# Variants of a nanobody against a putative GTPase

The target is a putative GTPase from Micromonosporaceae.

Target sequence: MPLIRVVVLVGLFSAKVRDYQEQLDALERQVQALGIQVHGRFVQRRGISAGGVRLLTSPLSRRFLLGPGKLEQVVAACEAGNVDAVVFINELTTHQARSLTIRLGRPALTRADVIRSASGRLC

Starting nanobody, numbered sequentially along the chain: EVQLVESGGGLVQPGGSLTLSCAASGFTISDYDLAWYRQAPGKKRELVAYIDVDGRINYMKSVKGRFTISRDNAKNSVYLQMNSLRAEDTAVYYCAATSSKGPDTYWGQGTLVTVSS

Predicted structure:
Amino acid sequence: MPLIRVVVLVGLFSAKVRDYQEQLDALERQVQALGIQVHGRFVQRRGISAGGVRLLTSPLSRRFLLGPGKLEQVVAACEAGNVDAVVFINELTTHQARSLTIRLGRPALTRADVIRSASGRLC
Amino acid sequence: EVQLVESGGGLVQPGGSLTLSCAASGFTISDYDLAWYRQAPGKKRELVAYIDVDGRINYMKSVKGRFTISRDNAKNSVYLQMNSLRAEDTAVYYCAATSSKGPDTYWGQGTLVTVSS
């Protein structure tokens, strides 16, 4: 694992989830406990589908999780902040993690990766 | 009709200050993440400063401590206070609004900032 000192946090949430800031606050504390600086936080929320079908837990992109506008914004922020990695609160499929890492030009990590590191595992 | 209109650009000497303003019309900014981008000739557009719907702020590393972004939802406007300007800050500055709940991104036409002796 390359040295990670500065990250951006990202979350995709249903518009019905009211505590998304509290969830990101908790993730931020976990990341900071590892001595990692949080450069910024980005949230995408999904509204109700116009088609009457509600897929509020589904990703906006099977490849990238996020919609294209938000993804571009995260990429721009990573460049602007010289960010080492992006930490997603969401679970990522193997395909999403690979695709995001390529698009971001830096590792796409999950909350589980941060929790594992915080437990001090595998010395 | 949806518009973002930047103002406040101009010629300034190194070490000087400018305040950029961006007024939105045709929509309310309260549900939008707001940002300032800049683009110098021959360079990629780059994010300068960002403020989301909850008021969380990010700055480009080279401008942190010199620039301040703010939003005023009541005036439907976003601002960029630029202090301690340097020649490398010379660019066209664009205001952008990205919906927090959907795919829409709106862009202004840009305002030129020139930092020169």
């Amino acid at each position: 694992m390359p040295l990670i000192r500065v990250v951006v946090l990202v979350g995709l949430f249903s518009a019905k989830v009211r505590d998304y800031q509290e969830q990101l606050d908790a993730l931020e504390r976990q990341v900071q406990a590892l001595g990692i600086q949080v450069h910024g936080r980005f949230v995408q929320r999904r509204g109700i589908s116009a088609g009457g079908v509600r897929l509020l837990t589904s990703p906006l992109s099977r490849r990238f999780l996020l919609g294209p506008g938000k993804l571009e914004q995260v990429v721009a922020a990573c460049e602007a902040g010289n960010v080492d990695a992006v930490v997603f609160i969401n679970e990522l499929t193997t395909h999403q993690a690979r695709s995001l890492t390529i698009r971001l030009g830096r590792p796409a990590l999950t909350r589980a990766d941060v929790i594992r590191s915080a437990s001090g595992r595998l010395c | 009709e949806v518009q973002l209109v930047e103002s406040g650009g101009g010629l300034v000497q190194p070490g000087g200050s400018l305040t950029l303003s961006c007024a939105a019309s045709g929509f309310t900014i309260s549900d939008y993440d707001l940002a300032w981008y800049r683009q110098a000739p021959g360079k990629k557009r780059e994010l300068v400063a960002y403020i989301d719907v909850d008021g969380r702020i990010n700055y480009m590393k080279s401008v942190k401590g010199r620039f301040t972004i703010s939003r005023d939802n009541a005036k439907n406007s976003v601002y960029l206070q630029m202090n301690s300007l340097r020649a490398e800050d010379t660019a066209v500055y664009y205001c952008a609004a990205t919906s927090s709940k959907g795919p829409d991104t709106y862009w202004g036409q840009g305002t030129l900032v020139t930092v020169s002796s």

Every statement about binding rests on a predicted interface, so structures and outcomes alike are computed, not measured.

1. R56G/Y59F is predicted to bind far more weakly than the starting design, which remains the incumbent. In the binder's CDR2, Arg56 forms a salt bridge with target Asp25 and lies against target Arg41 despite their like charges, while Tyr59 only grazes target His39 and Ala80. Glycine removes the arginine side chain, a plausible cost, although the two mutations cannot be separated.

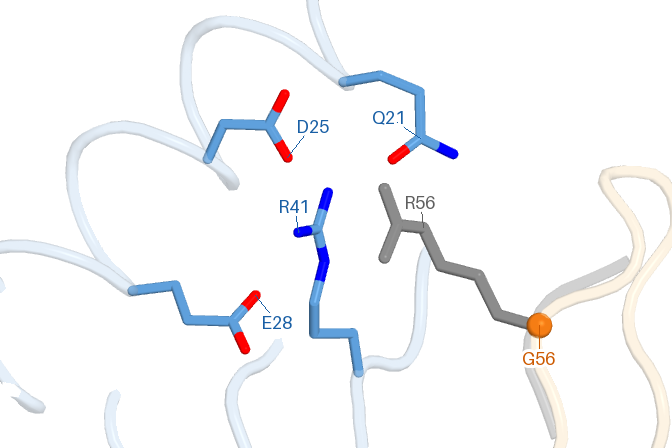
R56G overlaid on the incumbent's pose near target Asp25 and Arg41, with the old side chain gray, the new orange and target residues blue. These views use one predicted model apiece and draw its polar contacts as dashes; the text goes by what most predictions agree on, which may be fewer bonds.

2. Y50F/N58G scores far below the incumbent. Binder Tyr50 rests against target Phe42 and Gln73, and Asn58 skims target residues His39 to Phe42. The variant has no reliable modelled placement; the lost hydroxyl, a more flexible CDR2 or both could be responsible.

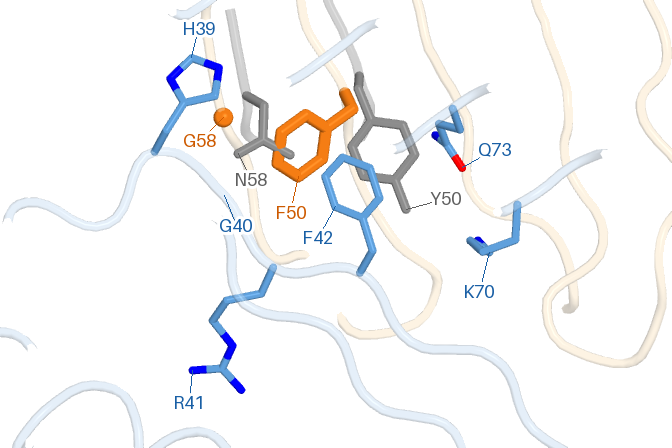
Y50F/N58G beside target His39 to Phe42, Lys70 and Gln73.

3. S100P is predicted to weaken binding greatly. Ser100, in the binder's CDR3, shares a backbone-to-backbone hydrogen bond with Arg45 on a target strand. Proline lacks an amide hydrogen and restricts the backbone, so it probably disrupts this pairing.

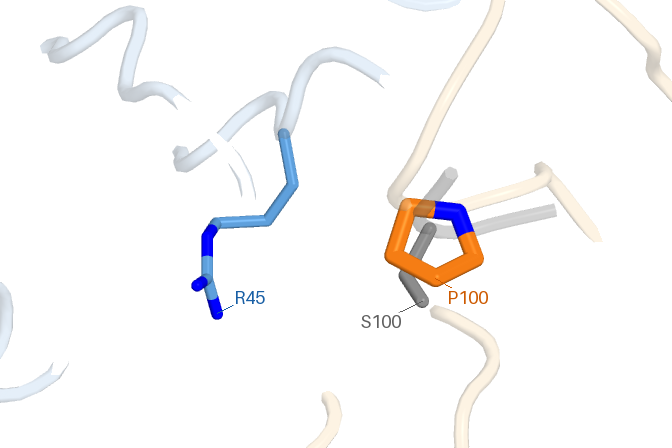
S100P beside target Arg45.

4. N58Y/T98L is predicted to be very damaging. Binder Asn58 lies lightly along target His39 to Phe42, and Thr98 in CDR3 just reaches target Gln73. Larger side chains may crowd these sites, but such faint contacts do not establish a cause.

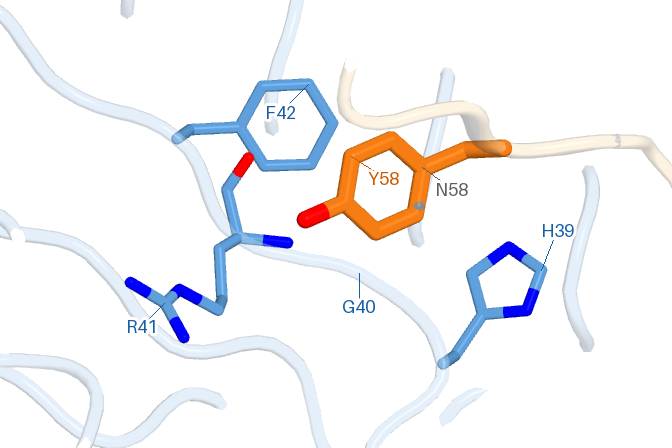
N58Y overlaid on the incumbent's pose near target His39 to Phe42.

5. R56T/S100F is predicted to bind much more weakly. Threonine cannot reproduce the salt bridge from binder Arg56 to target Asp25, and phenylalanine puts a bulky ring beside the backbone pairing with target Arg45. Either mutation could account for the loss.

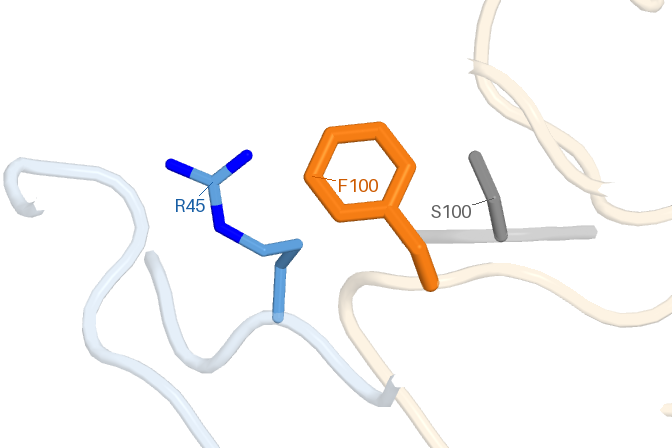
S100F next to target Arg45.

6. T98S/S100D scores far below the incumbent. The binder loses a methyl group near target Gln73 and gains a negative charge near target Arg45. Aspartate might seem a good partner for arginine, but no dependable complex emerges, and the contacts leave the result unexplained.

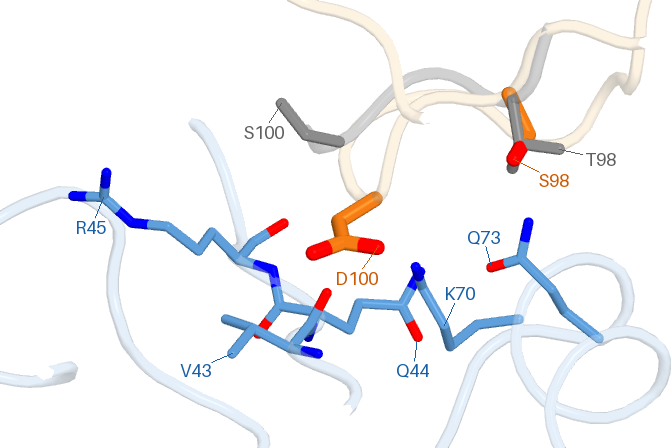
T98S/S100D overlaid on the incumbent's pose near target Arg45, Lys70 and Gln73.

7. D33N is predicted to weaken binding sharply. Asp33, in the binder's CDR1, forms a salt bridge with Lys70 on a target helix. Asparagine keeps nearly the same shape but has no charge, which suggests that the charge itself matters.

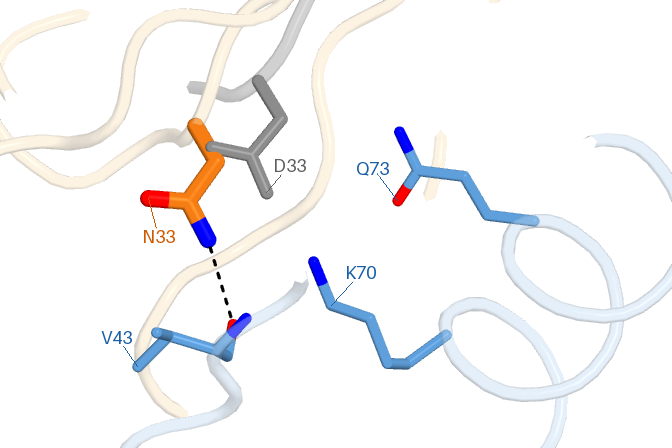
D33N with target Val43, Lys70 and Gln73.

8. Y59F/T98I is predicted to be highly damaging. Each mutation removes a binder hydroxyl, one near target His39 and Ala80, the other near target Gln73. Polar groups may suit these sites, although the original contacts are too slight to explain so large an effect.

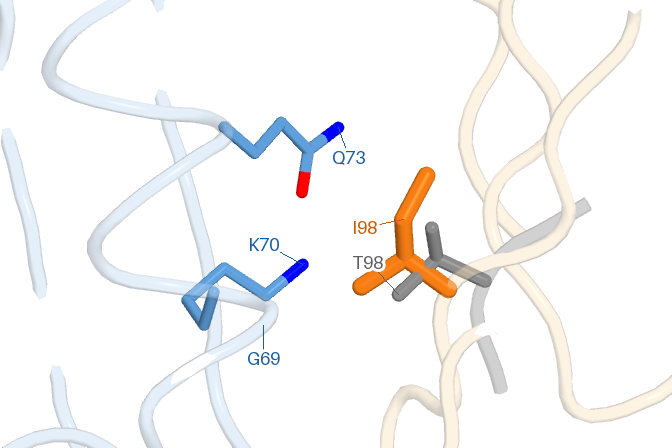
T98I with target Gly69, Lys70 and Gln73.

9. D52K is predicted to bind far more weakly. Asp52 in the binder's CDR2 only brushes target Arg41, but this face of the target also carries Arg45 and Lys70. Reversing the charge probably brings repulsion, and the longer lysine may also fit poorly.

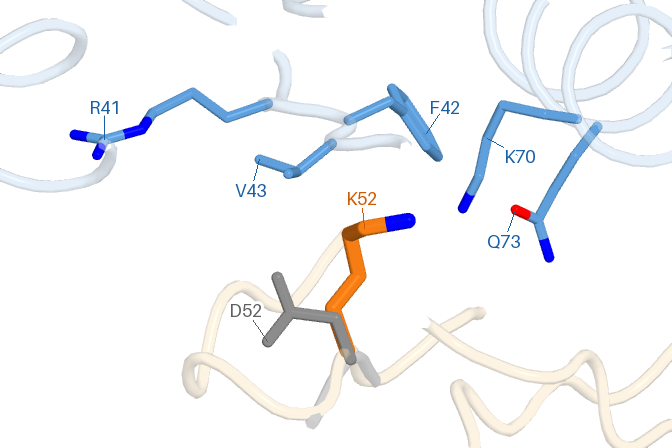
D52K overlaid on the incumbent's pose near target Arg41, Phe42 and Lys70.

10. Y59P/T98D scores far below the incumbent. Neither binder residue makes more than marginal contact with the target. Proline may distort the backbone at the end of CDR2, or aspartate may place an unsuitable charge near target Gln73, but there is no trustworthy model to decide from.

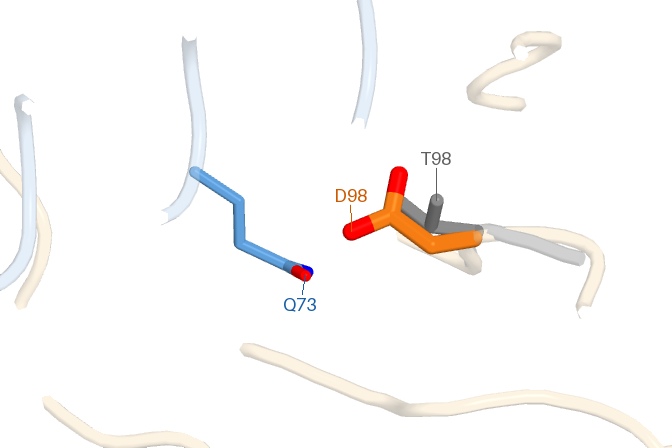
T98D overlaid on the incumbent's pose near target Gln73.

11. K101T is predicted to strengthen binding, and the variant becomes the incumbent. Lys101 in the binder's CDR3 scarcely meets target Arg45 and Gly47, whereas threonine settles against Arg45. A compact, neutral side chain probably suits this positive neighbor better. Elsewhere, binder Tyr37, Asp54 and Thr98 gain contacts with target Ala76, Tyr20 and Gly69, respectively.

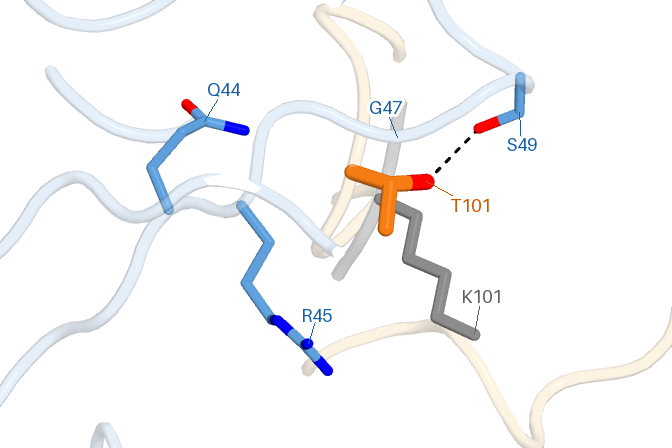
K101T with target Gln44, Arg45, Gly47 and Ser49.

12. S100N/P103G is predicted to bind more tightly, and both mutations are carried forward. Binder Asn100 keeps the backbone pairing with target Arg45, adding a backbone hydrogen bond to target Gln44 and a hydrogen bond to target Lys70. Binder Pro103 leans on target Pro68; glycine instead bonds backbone to backbone with target Gly69, perhaps helped by its flexibility and free amide hydrogen. Binder Asp54 loses its contact with target Tyr20. The gain could come from either mutation or both.

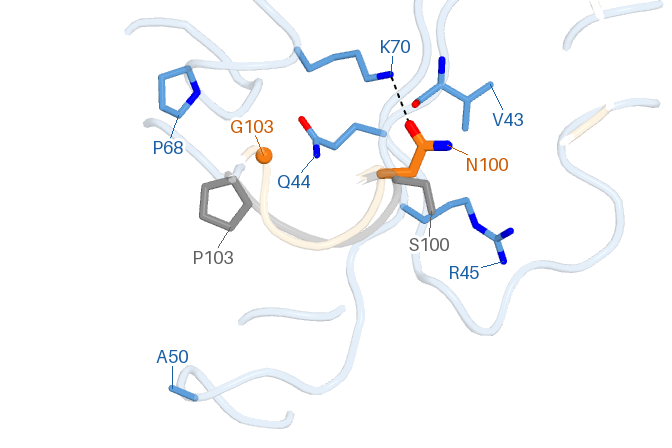
S100N/P103G with target Gln44, Arg45, Pro68 and Lys70.

13. N58D/N100D is predicted to weaken binding greatly. Binder Asn58 grazes target His39 and Gly40, while Asn100 bonds to target Gln44, Arg45 and Lys70. Aspartate preserves size but removes a side-chain hydrogen-bond donor and is costlier to bury. Added negative charge is apparently no automatic benefit on this basic surface.

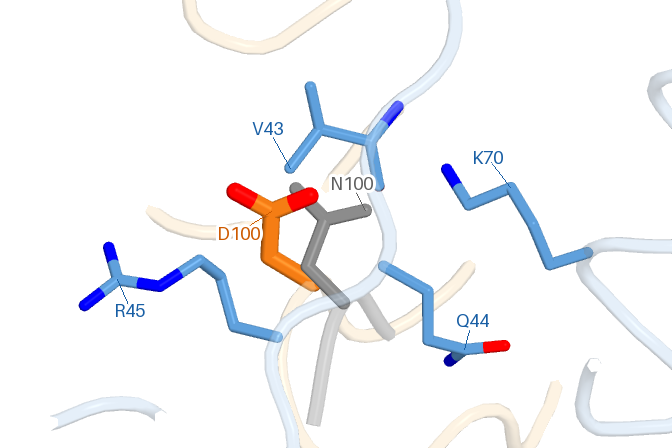
N100D with target Val43 to Arg45 and Lys70.

14. R56H/N100F scores far below the incumbent. At binder position 56, histidine exchanges contact with target Arg41 for a hydrogen bond to target Gln21. Binder Phe100 retains the backbone pairing and lies against target Arg45, but loses the bonds to target Gln44 and Lys70. The new contacts seem not to repay those lost, though neither mutation is tested alone.

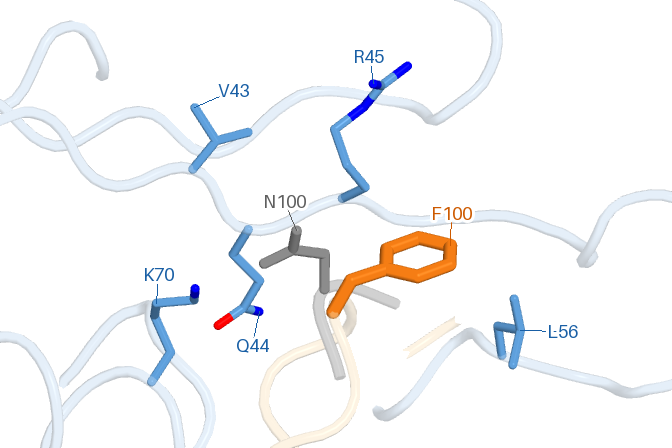
N100F with target Val43 to Arg45, Leu56 and Lys70.

15. D33N/N100R is predicted to bind much more weakly. Both mutations replace binder residues that engage target Lys70, and the variant cannot be placed with confidence. Because D33N alone is very damaging in variant 7, the lost salt bridge may suffice, and little can be inferred about arginine.

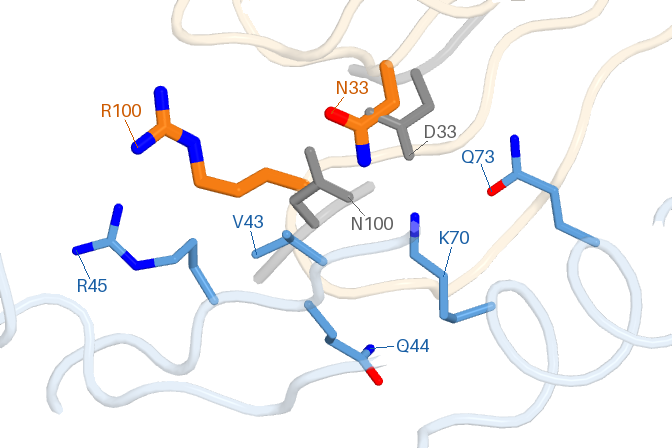
D33N/N100R with target Val43 to Arg45, Lys70 and Gln73.

16. I57T/N100R is predicted to be advantageous and becomes the incumbent. Binder Arg100 gives up the bonds to target Gln44 and Lys70 but keeps the backbone pairing, lies along target Val43 and Arg45, and hydrogen-bonds to target Tyr20. Its long chain and polar tip may offset the nearby like charge. Binder Asn58 also gains contact with target Gly40, and Thr98 a hydrogen bond to target Gln73. Binder position 57 has no consistent target contact before or after, but I57T could contribute indirectly.

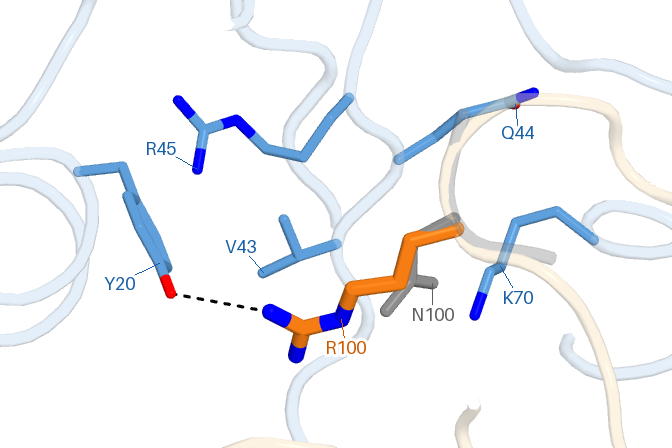
N100R with target Tyr20, Val43 to Arg45 and Lys70.

17. D33L is predicted to be severely damaging, and the incumbent stands. Leucine offers target Lys70 a hydrocarbon surface in place of the salt bridge from binder Asp33. Together with D33N, this points to a need for negative charge here.

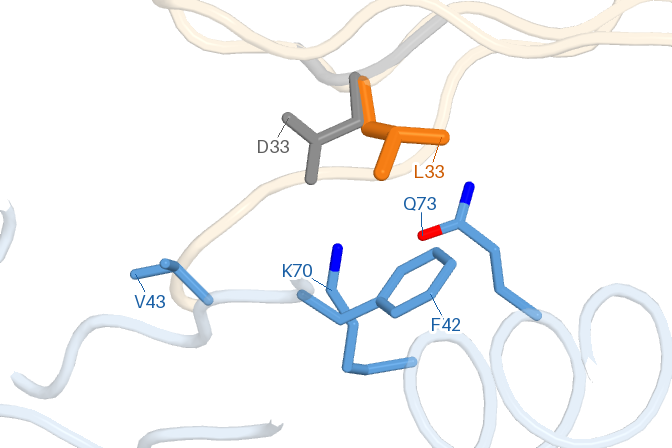
D33L overlaid on the incumbent's pose near target Phe42, Val43, Lys70 and Gln73.

The best design overall is variant 16, which carries I57T/S100R/K101T/P103G relative to the start. It is predicted to bind far more tightly than the starting design, with a confidently modelled interface.

Final sequence: EVQLVESGGGLVQPGGSLTLSCAASGFTISDYDLAWYRQAPGKKRELVAYIDVDGRTNYMKSVKGRFTISRDNAKNSVYLQMNSLRAEDTAVYYCAATSRTGGDTYWGQGTLVTVSS

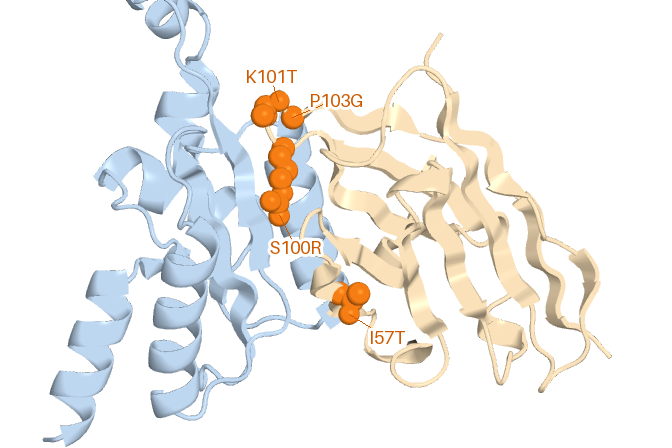
The final complex, with the target pale blue, the binder pale orange and the side chains that differ from the start as orange spheres.

The predictions favor a binder that pairs Asp33 with target Lys70 and lays its CDR3 backbone against target Arg45 and Gly69. In that loop, the preferred designs combine a polar hydrogen-bond donor at 100 (asparagine, or arginine in the best design), compact threonine at 101 and glycine at 103. Only K101T is isolated as a gain. Binder Thr98 supplies a hydrogen bond to target Gln73.

In CDR2, the favored model keeps aromatic Tyr50 against target Phe42 and Gln73, Asp54 bonded to target Tyr20 and Gln21, and Asn58 against target His39 and Gly40. Binder Arg56 now forms its salt bridge with target Glu28. The framework meets a target helix, with hydrophobic Leu47 and Met60 covering target Ala76, Ala77 and Ala80, Lys44 pairing with target Glu79, and the Lys61 backbone bonding to target Ala80. These framework positions and Asp54 are untested by mutation.

The predictions most clearly disfavor neutralizing binder Asp33, placing lysine at 52 and placing proline at 100. Aspartate or phenylalanine at 100 and replacements at 50, 56, 58, 59 and 98 also warrant caution, although that evidence comes only from paired mutations.